Changing a minibinder against an acetyl-CoA acetyltransferase

The target is acetyl-CoA acetyltransferase from Actinomycetes.

Target sequence: MPQITFTMATACETVDSVYATLSSGTQTMIAKGVRAEALGETSTVHAVLAKLKPLFLSTGNTFADTASKVSDPDMKAALNKLAEAARKEATFSSFAQFRSLESMTAAPEAVLKQKCSQAGSPLQNIE

Starting binder: SRREELERLIRSVADDLKSLYILTFGTIDEEDVEAMERAVDEFLRRDPDDISDEEIVDALVDIYLRFSRRR

Predicted complex (target, then binder):
Amino acid sequence: MPQITFTMATACETVDSVYATLSSGTQTMIAKGVRAEALGETSTVHAVLAKLKPLFLSTGNTFADTASKVSDPDMKAALNKLAEAARKEATFSSFAQFRSLESMTAAPEAVLKQKCSQAGSPLQNIE
Amino acid sequence: SRREELERLIRSVADDLKSLYILTFGTIDEEDVEAMERAVDEFLRRDPDDISDEEIVDALVDIYLRFSRRR
């Protein structure tokens, strides 16, 4: 039997749904966590990160699963890099650690944006 | 000194918020970067004895939340 593969459009819709979930549910938590960290409220920092952790793990799992189902090697590589970044985010104990991921995510996200635009399924929840 | 402590606090919070905004939305508009930098500059000109850490952090966080609401 042939293995299940996603069209580029299906992969892009799956990815865009993940970004929609992350952006829609995290802004107040990010604000609370950065505030708490700046003010030395360490127990609040850890509580907020614990709430964000399942979102990051789910993101990583979805990007890795999608990567396994696409045939385009550049898209596959980009999704696997983003899965790795999301799994690292799930391990953080401070909000300052997120600065280290900016250089890791920019290039693979640019690949996603380009591939999805070219496929007629542009990402709407990340710029 | 108190001024050095404030400068470190202000820049650390602004950098964290910028990075988390970029990680969440992919990019940050140049207009929003400039708005955050203007707020940082304004706080750095204040008398450090007249402003608390909480006031600074709350103001920077409010700017971040305004950016995210526009999305």

All structures and binding outcomes here are computed by a model, not measured.

The binder's loop residue G26 grazes target E109, K113, I126 and E127. Does G26->W leave predicted binding better or worse than in the starting design?

Prediction: Worse. W26 finds no steady partner, and binder F25 loses its backbone hydrogen bond to target E127. The loop may need glycine's flexibility.

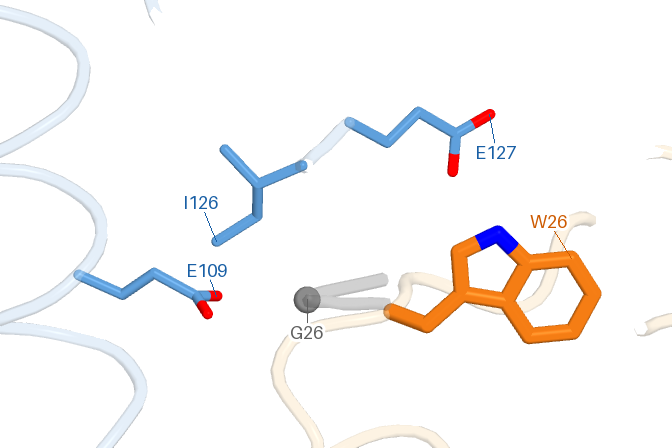
G26->W with target E109, I126 and E127; close-ups show old side chains in gray, new ones in orange and target residues in blue. Here and below, any dashes link polar atoms that lie close in one sampled model; the text follows the consensus of the predictions, so the two can differ.

Next along the loop, binder T27 rests against target E127. How is modelled binding affected by T27->S?

Prediction: Positively, so this candidate becomes the current lead. S27 hydrogen-bonds to the backbone of E127, and binder R71 gains a salt bridge to that residue. Dropping the methyl group may let the hydroxyl approach more easily.

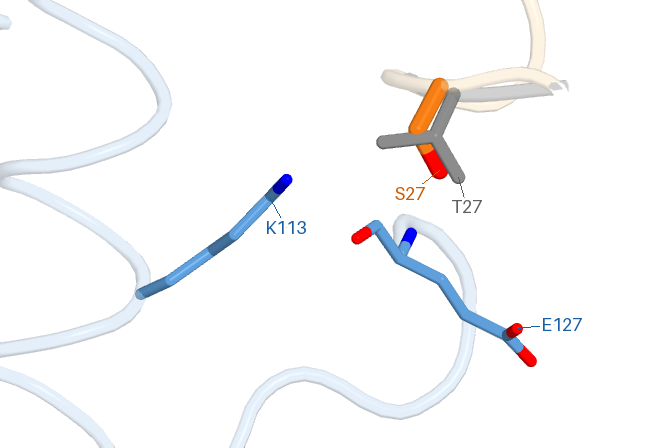
T27->S with target K113 and E127.

In binder helix 1, L20 sits against target I30 and F98. Would an L20->F candidate be expected to beat the current lead?

Prediction: Probably not; they would be even. The ring also reaches target V34 and F95, but contacts lost elsewhere may offset this. L20 stays.

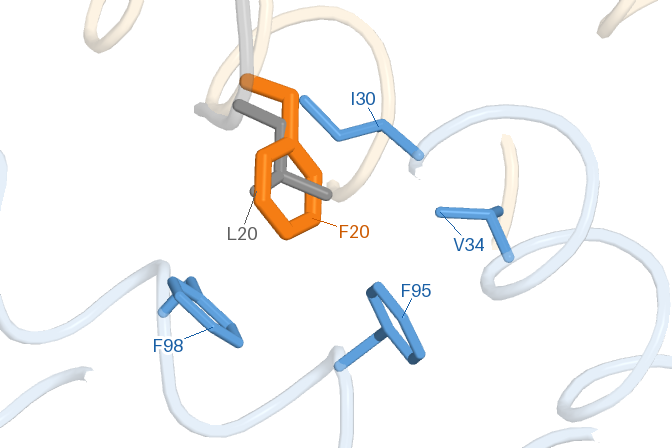
L20->F with target I30, V34, F95 and F98.

Binder L9, in helix 1, touches target A38, while G26 only brushes the target. Weaker or stronger in the model: the binder with L9->R/G26->R?

Prediction: Much weaker. R9 hydrogen-bonds to the backbone of A38, R26 hardly reaches target Q27 and E127, and both contacting helices lose some hydrophobic packing. Either change could be responsible.

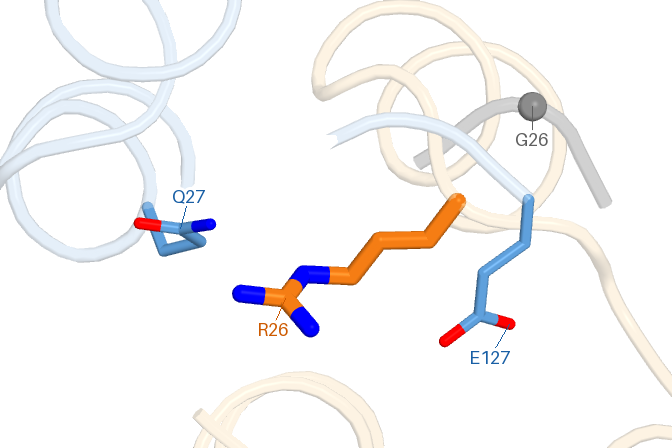
G26->R with target Q27 and E127, the old binder overlaid on the new pose.

Binder I22, in helix 1, lies against target E102, and S27 bonds to the backbone of target E127. Is the computed effect of I22->N/S27->T enhancing, neutral or detrimental?

Prediction: Detrimental. N22 hydrogen-bonds to E102, but T27 loses the backbone bond. Undoing the earlier gain plausibly contributes, though the share of N22 is unknown.

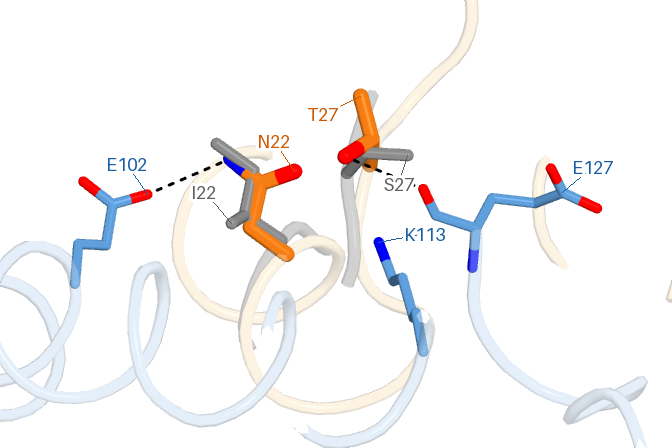
I22->N/S27->T with target E102, K113 and E127.

In binder helix 3, E54 forms a salt bridge with target R35, and L65 contacts target Q27 and A31. How does E54->Q/L65->I compare with the current lead?

Prediction: It probably underperforms. Q54 trades the salt bridge for contact with target L39, while I65 keeps the same partners. The lost charge or isoleucine's poorer fit in a helix could explain it.

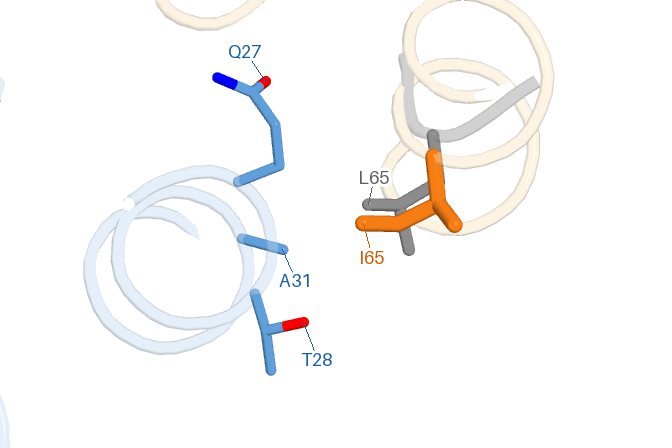
L65->I with target Q27, T28 and A31.

Binder G26 lies within grazing distance of target E127 and its neighbors. Does G26->Y leave predicted binding better or worse?

Prediction: Far worse. Like tryptophan, tyrosine makes no lasting target contact. The contacts do not explain so large a drop, but strain in the loop might.

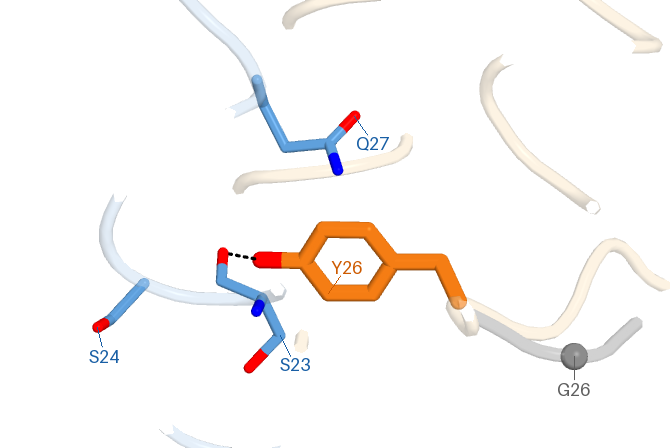
G26->Y with target S23, S24 and Q27, the old binder overlaid on the new pose.

In binder helix 1, V13 skims target V34 and A38, and L23 nestles against target F98, L101 and T105. How is modelled binding affected by V13->A/L23->K?

Prediction: Very negatively. The model cannot place this candidate reliably, so its contacts are unknown. A charge on that hydrophobic patch is a likely cause, but the smaller A13 could also destabilize the binder.

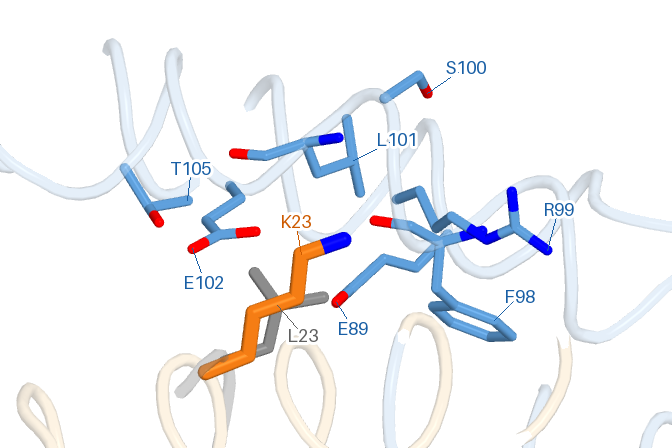
L23->K with target F98, L101, T105 and nearby residues, the variant overlaid on the earlier design's pose.

Binder G26 lightly touches target E127, and the terminal R71 forms a salt bridge with it. Would G26->V/R71->E be expected to beat the current lead?

Prediction: Probably not; it would fall far short. V26 meets target S23 and Q27, while binder F25 shifts to target Y19 and L22 and loses its backbone bond. E71 has no steady partner. Loop rearrangement and charge repulsion may both contribute.

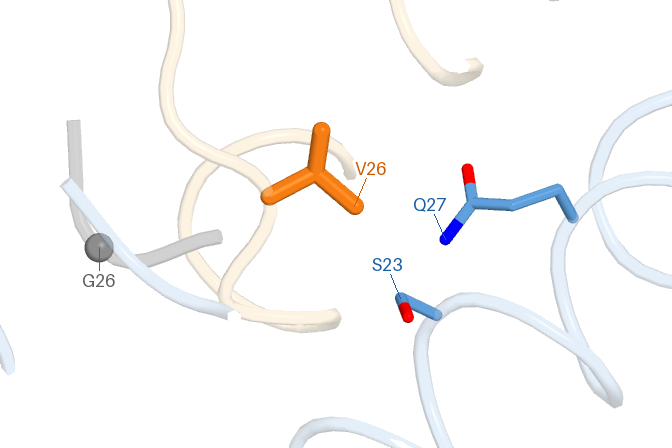
G26->V with target S23 and Q27, the old binder overlaid on the new pose.

Binder V57, in helix 3, contacts target R35, A38 and L39. Weaker or stronger in the model: the binder with V57->A?

Prediction: Stronger, and the change is carried forward. A57 still touches R35, and binder V61 now reaches it too. Alanine suits helices, and its small size may let this one settle closer.

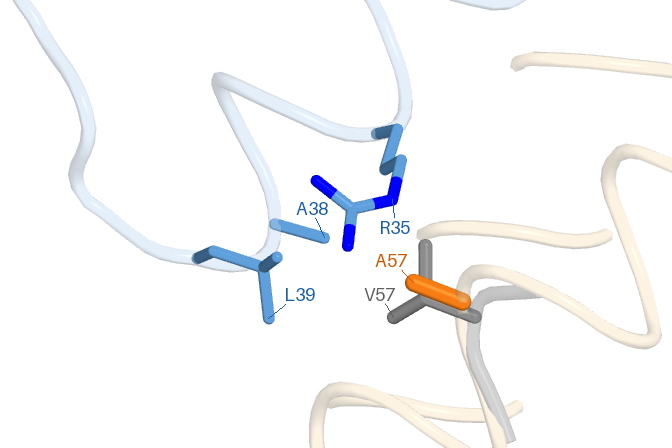
V57->A with target R35, A38 and L39.

In the current lead, binder S27 only just touches target E127. Is the computed effect of S27->K enhancing, neutral or detrimental?

Prediction: Neutral, so serine stays. K27 forms a salt bridge with E127, but a flexible, probably exposed charge pair may add little.

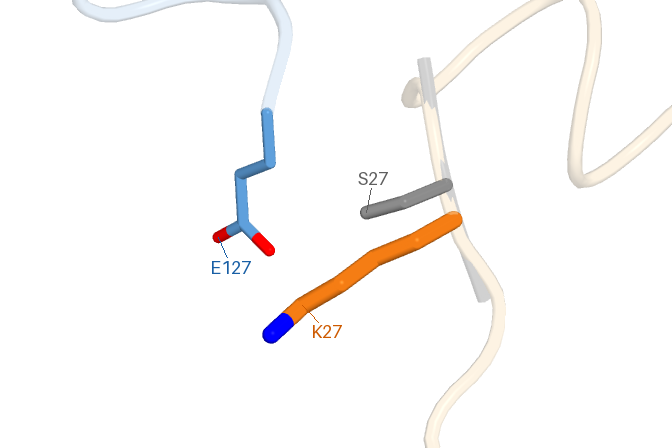
S27->K with target E127.

Binder L65 lies against target Q27 and A31. How does L65->V compare with the current lead?

Prediction: It probably underperforms. V65 loses Q27 and scarcely reaches A31, suggesting that valine is too short for this spot.

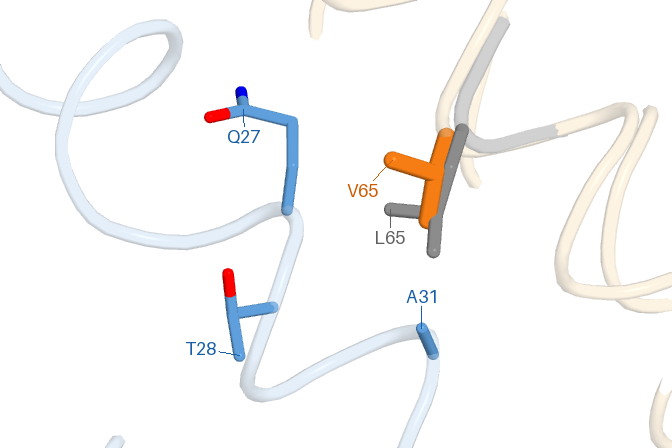
L65->V with target Q27, T28 and A31.

Binder L20 contacts target I30 and F98, and G26 skirts target E109 and I126. Does L20->V/G26->F leave predicted binding better or worse?

Prediction: Far worse. V20 keeps its partners and F26 settles against E109 and I126, but binder F25 loses its backbone bond. This fits a need for glycine, although V20 may share the blame.

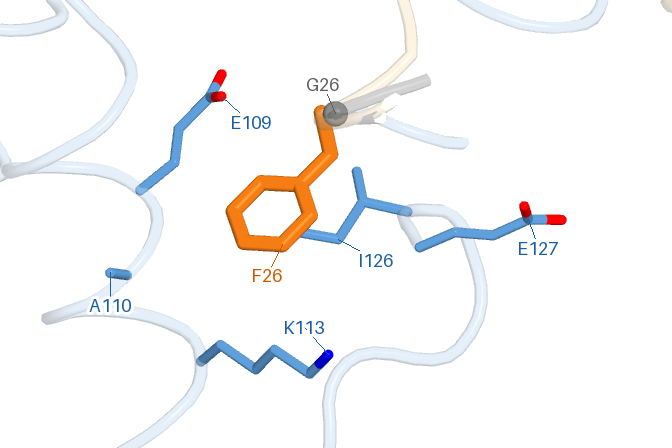
G26->F with target E109, A110, K113, I126 and E127.

Binder D16, in helix 1, touches target V34 and forms a salt bridge with R99, but lies near the like-charged E37. Binder D53, in helix 3, brushes target L39. How is modelled binding affected by D16->L/D53->K?

Prediction: Positively, and both changes join the current lead. L16 packs against target V34, F95, A96 and R99, while K53 remains peripheral. Hydrophobic packing and relief of repulsion may outweigh the lost salt bridge and the lost bond from binder S12 to the R99 backbone, but neither change is tested alone.

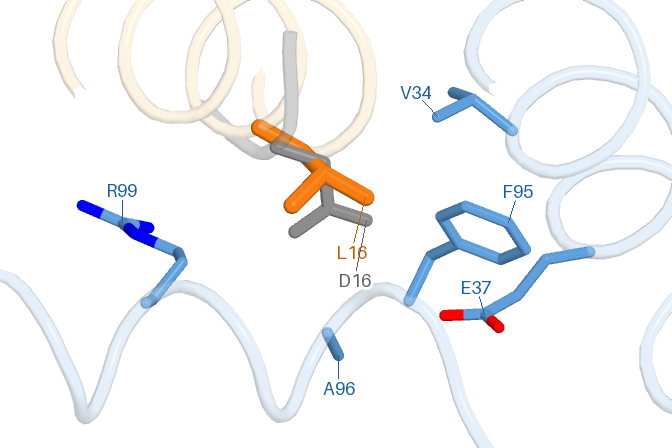
D16->L with target V34, E37, F95, A96 and R99.

Binder E54 now rests on target L39, without its earlier salt bridge. Would E54->T be expected to beat the current lead?

Prediction: Probably not; they would be level. T54 only grazes target R35 and L39, so this position seems to contribute little here. E54 stays.

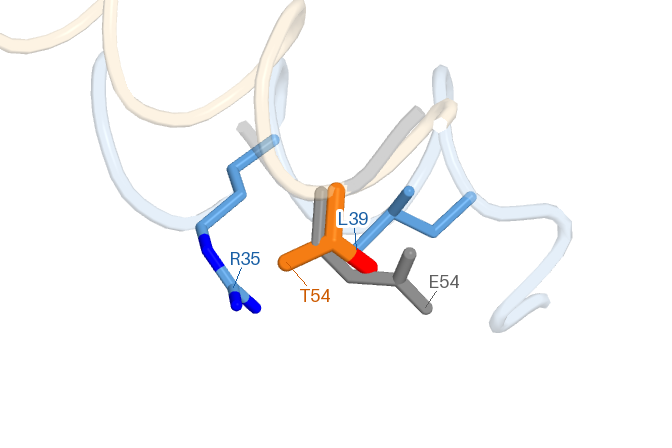
E54->T with target R35 and L39.

Binder T24, at the end of helix 1, touches target S23, and L65 touches target Q27 and A31. Weaker or stronger in the model: the binder with T24->H/L65->Y?

Prediction: Weaker. H24 reaches target I30, F56 and F98 and hydrogen-bonds to E89, while Y65 meets target T28 and A31. Binder A57 and V61 both lose target R35, so the added bulk may displace helix 3.

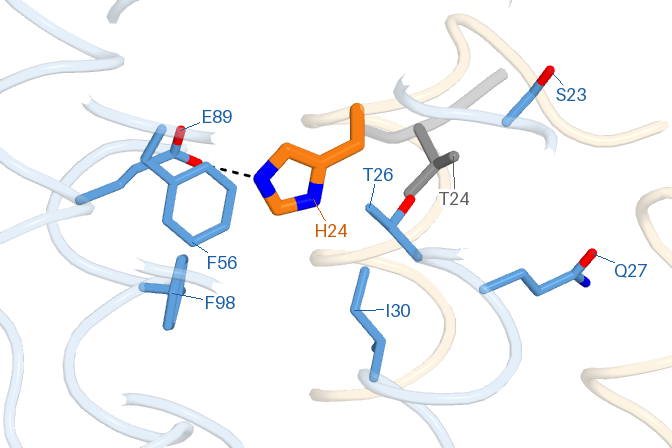
T24->H with target I30, F56, E89, F98 and nearby residues.

Binder D58, in helix 3, forms a salt bridge with target R35. Is the computed effect of D58->N enhancing, neutral or detrimental?

Prediction: Neutral, so aspartate stays. N58 hydrogen-bonds to R35, which appears to serve about as well as the charge pair.

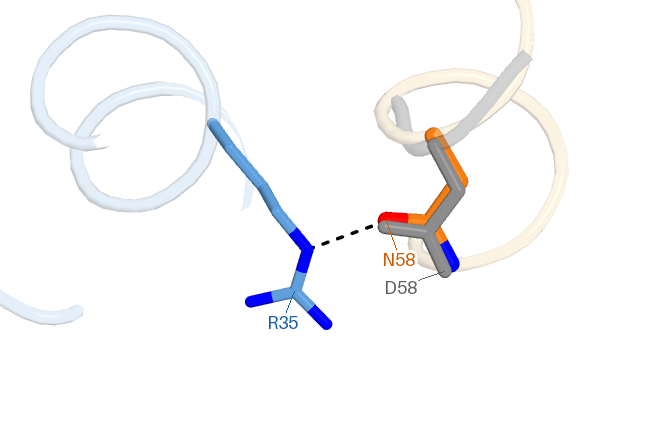
D58->N with target R35.

The best design carries T27->S/V57->A/D16->L/D53->K. It is predicted to bind far better than the starting binder, with a confidently modelled interface.

Final binder: SRREELERLIRSVADLLKSLYILTFGSIDEEDVEAMERAVDEFLRRDPDDISKEEIADALVDIYLRFSRRR

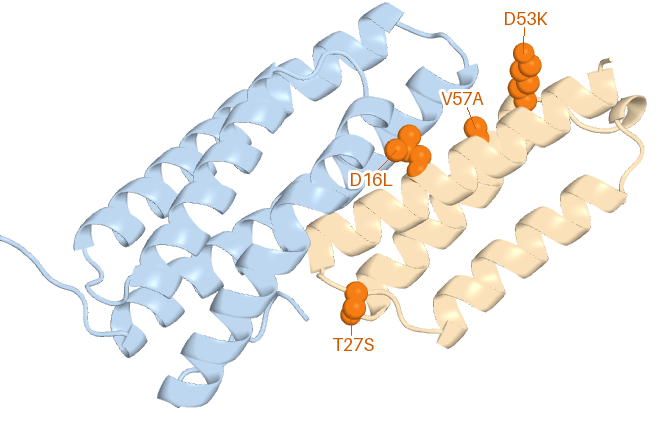
The final complex, with the target in pale blue, the binder in pale orange and side chains that differ from the start as orange spheres.

The predictions favor a hydrophobic face on binder helix 1, with L16, L17, L20 and L23 covering target I30, V34, F95, F98 and L101. Phenylalanine is tolerated at position 20. In the loop they favor glycine at 26, beside the backbone bond from F25 to target E127, and serine or lysine at 27. On helix 3 they favor a small alanine at 57, a polar partner for target R35 at 58 and leucine at 65, while V61, Y64 and S68 complete the contact with target A31 and Q27.

The predictions argue against replacing G26 or shortening L65. Less certainly, since these come from paired changes, they disfavor a charge at 23 and added bulk at 24 and 65. An extra contact or salt bridge does not by itself ensure better predicted binding.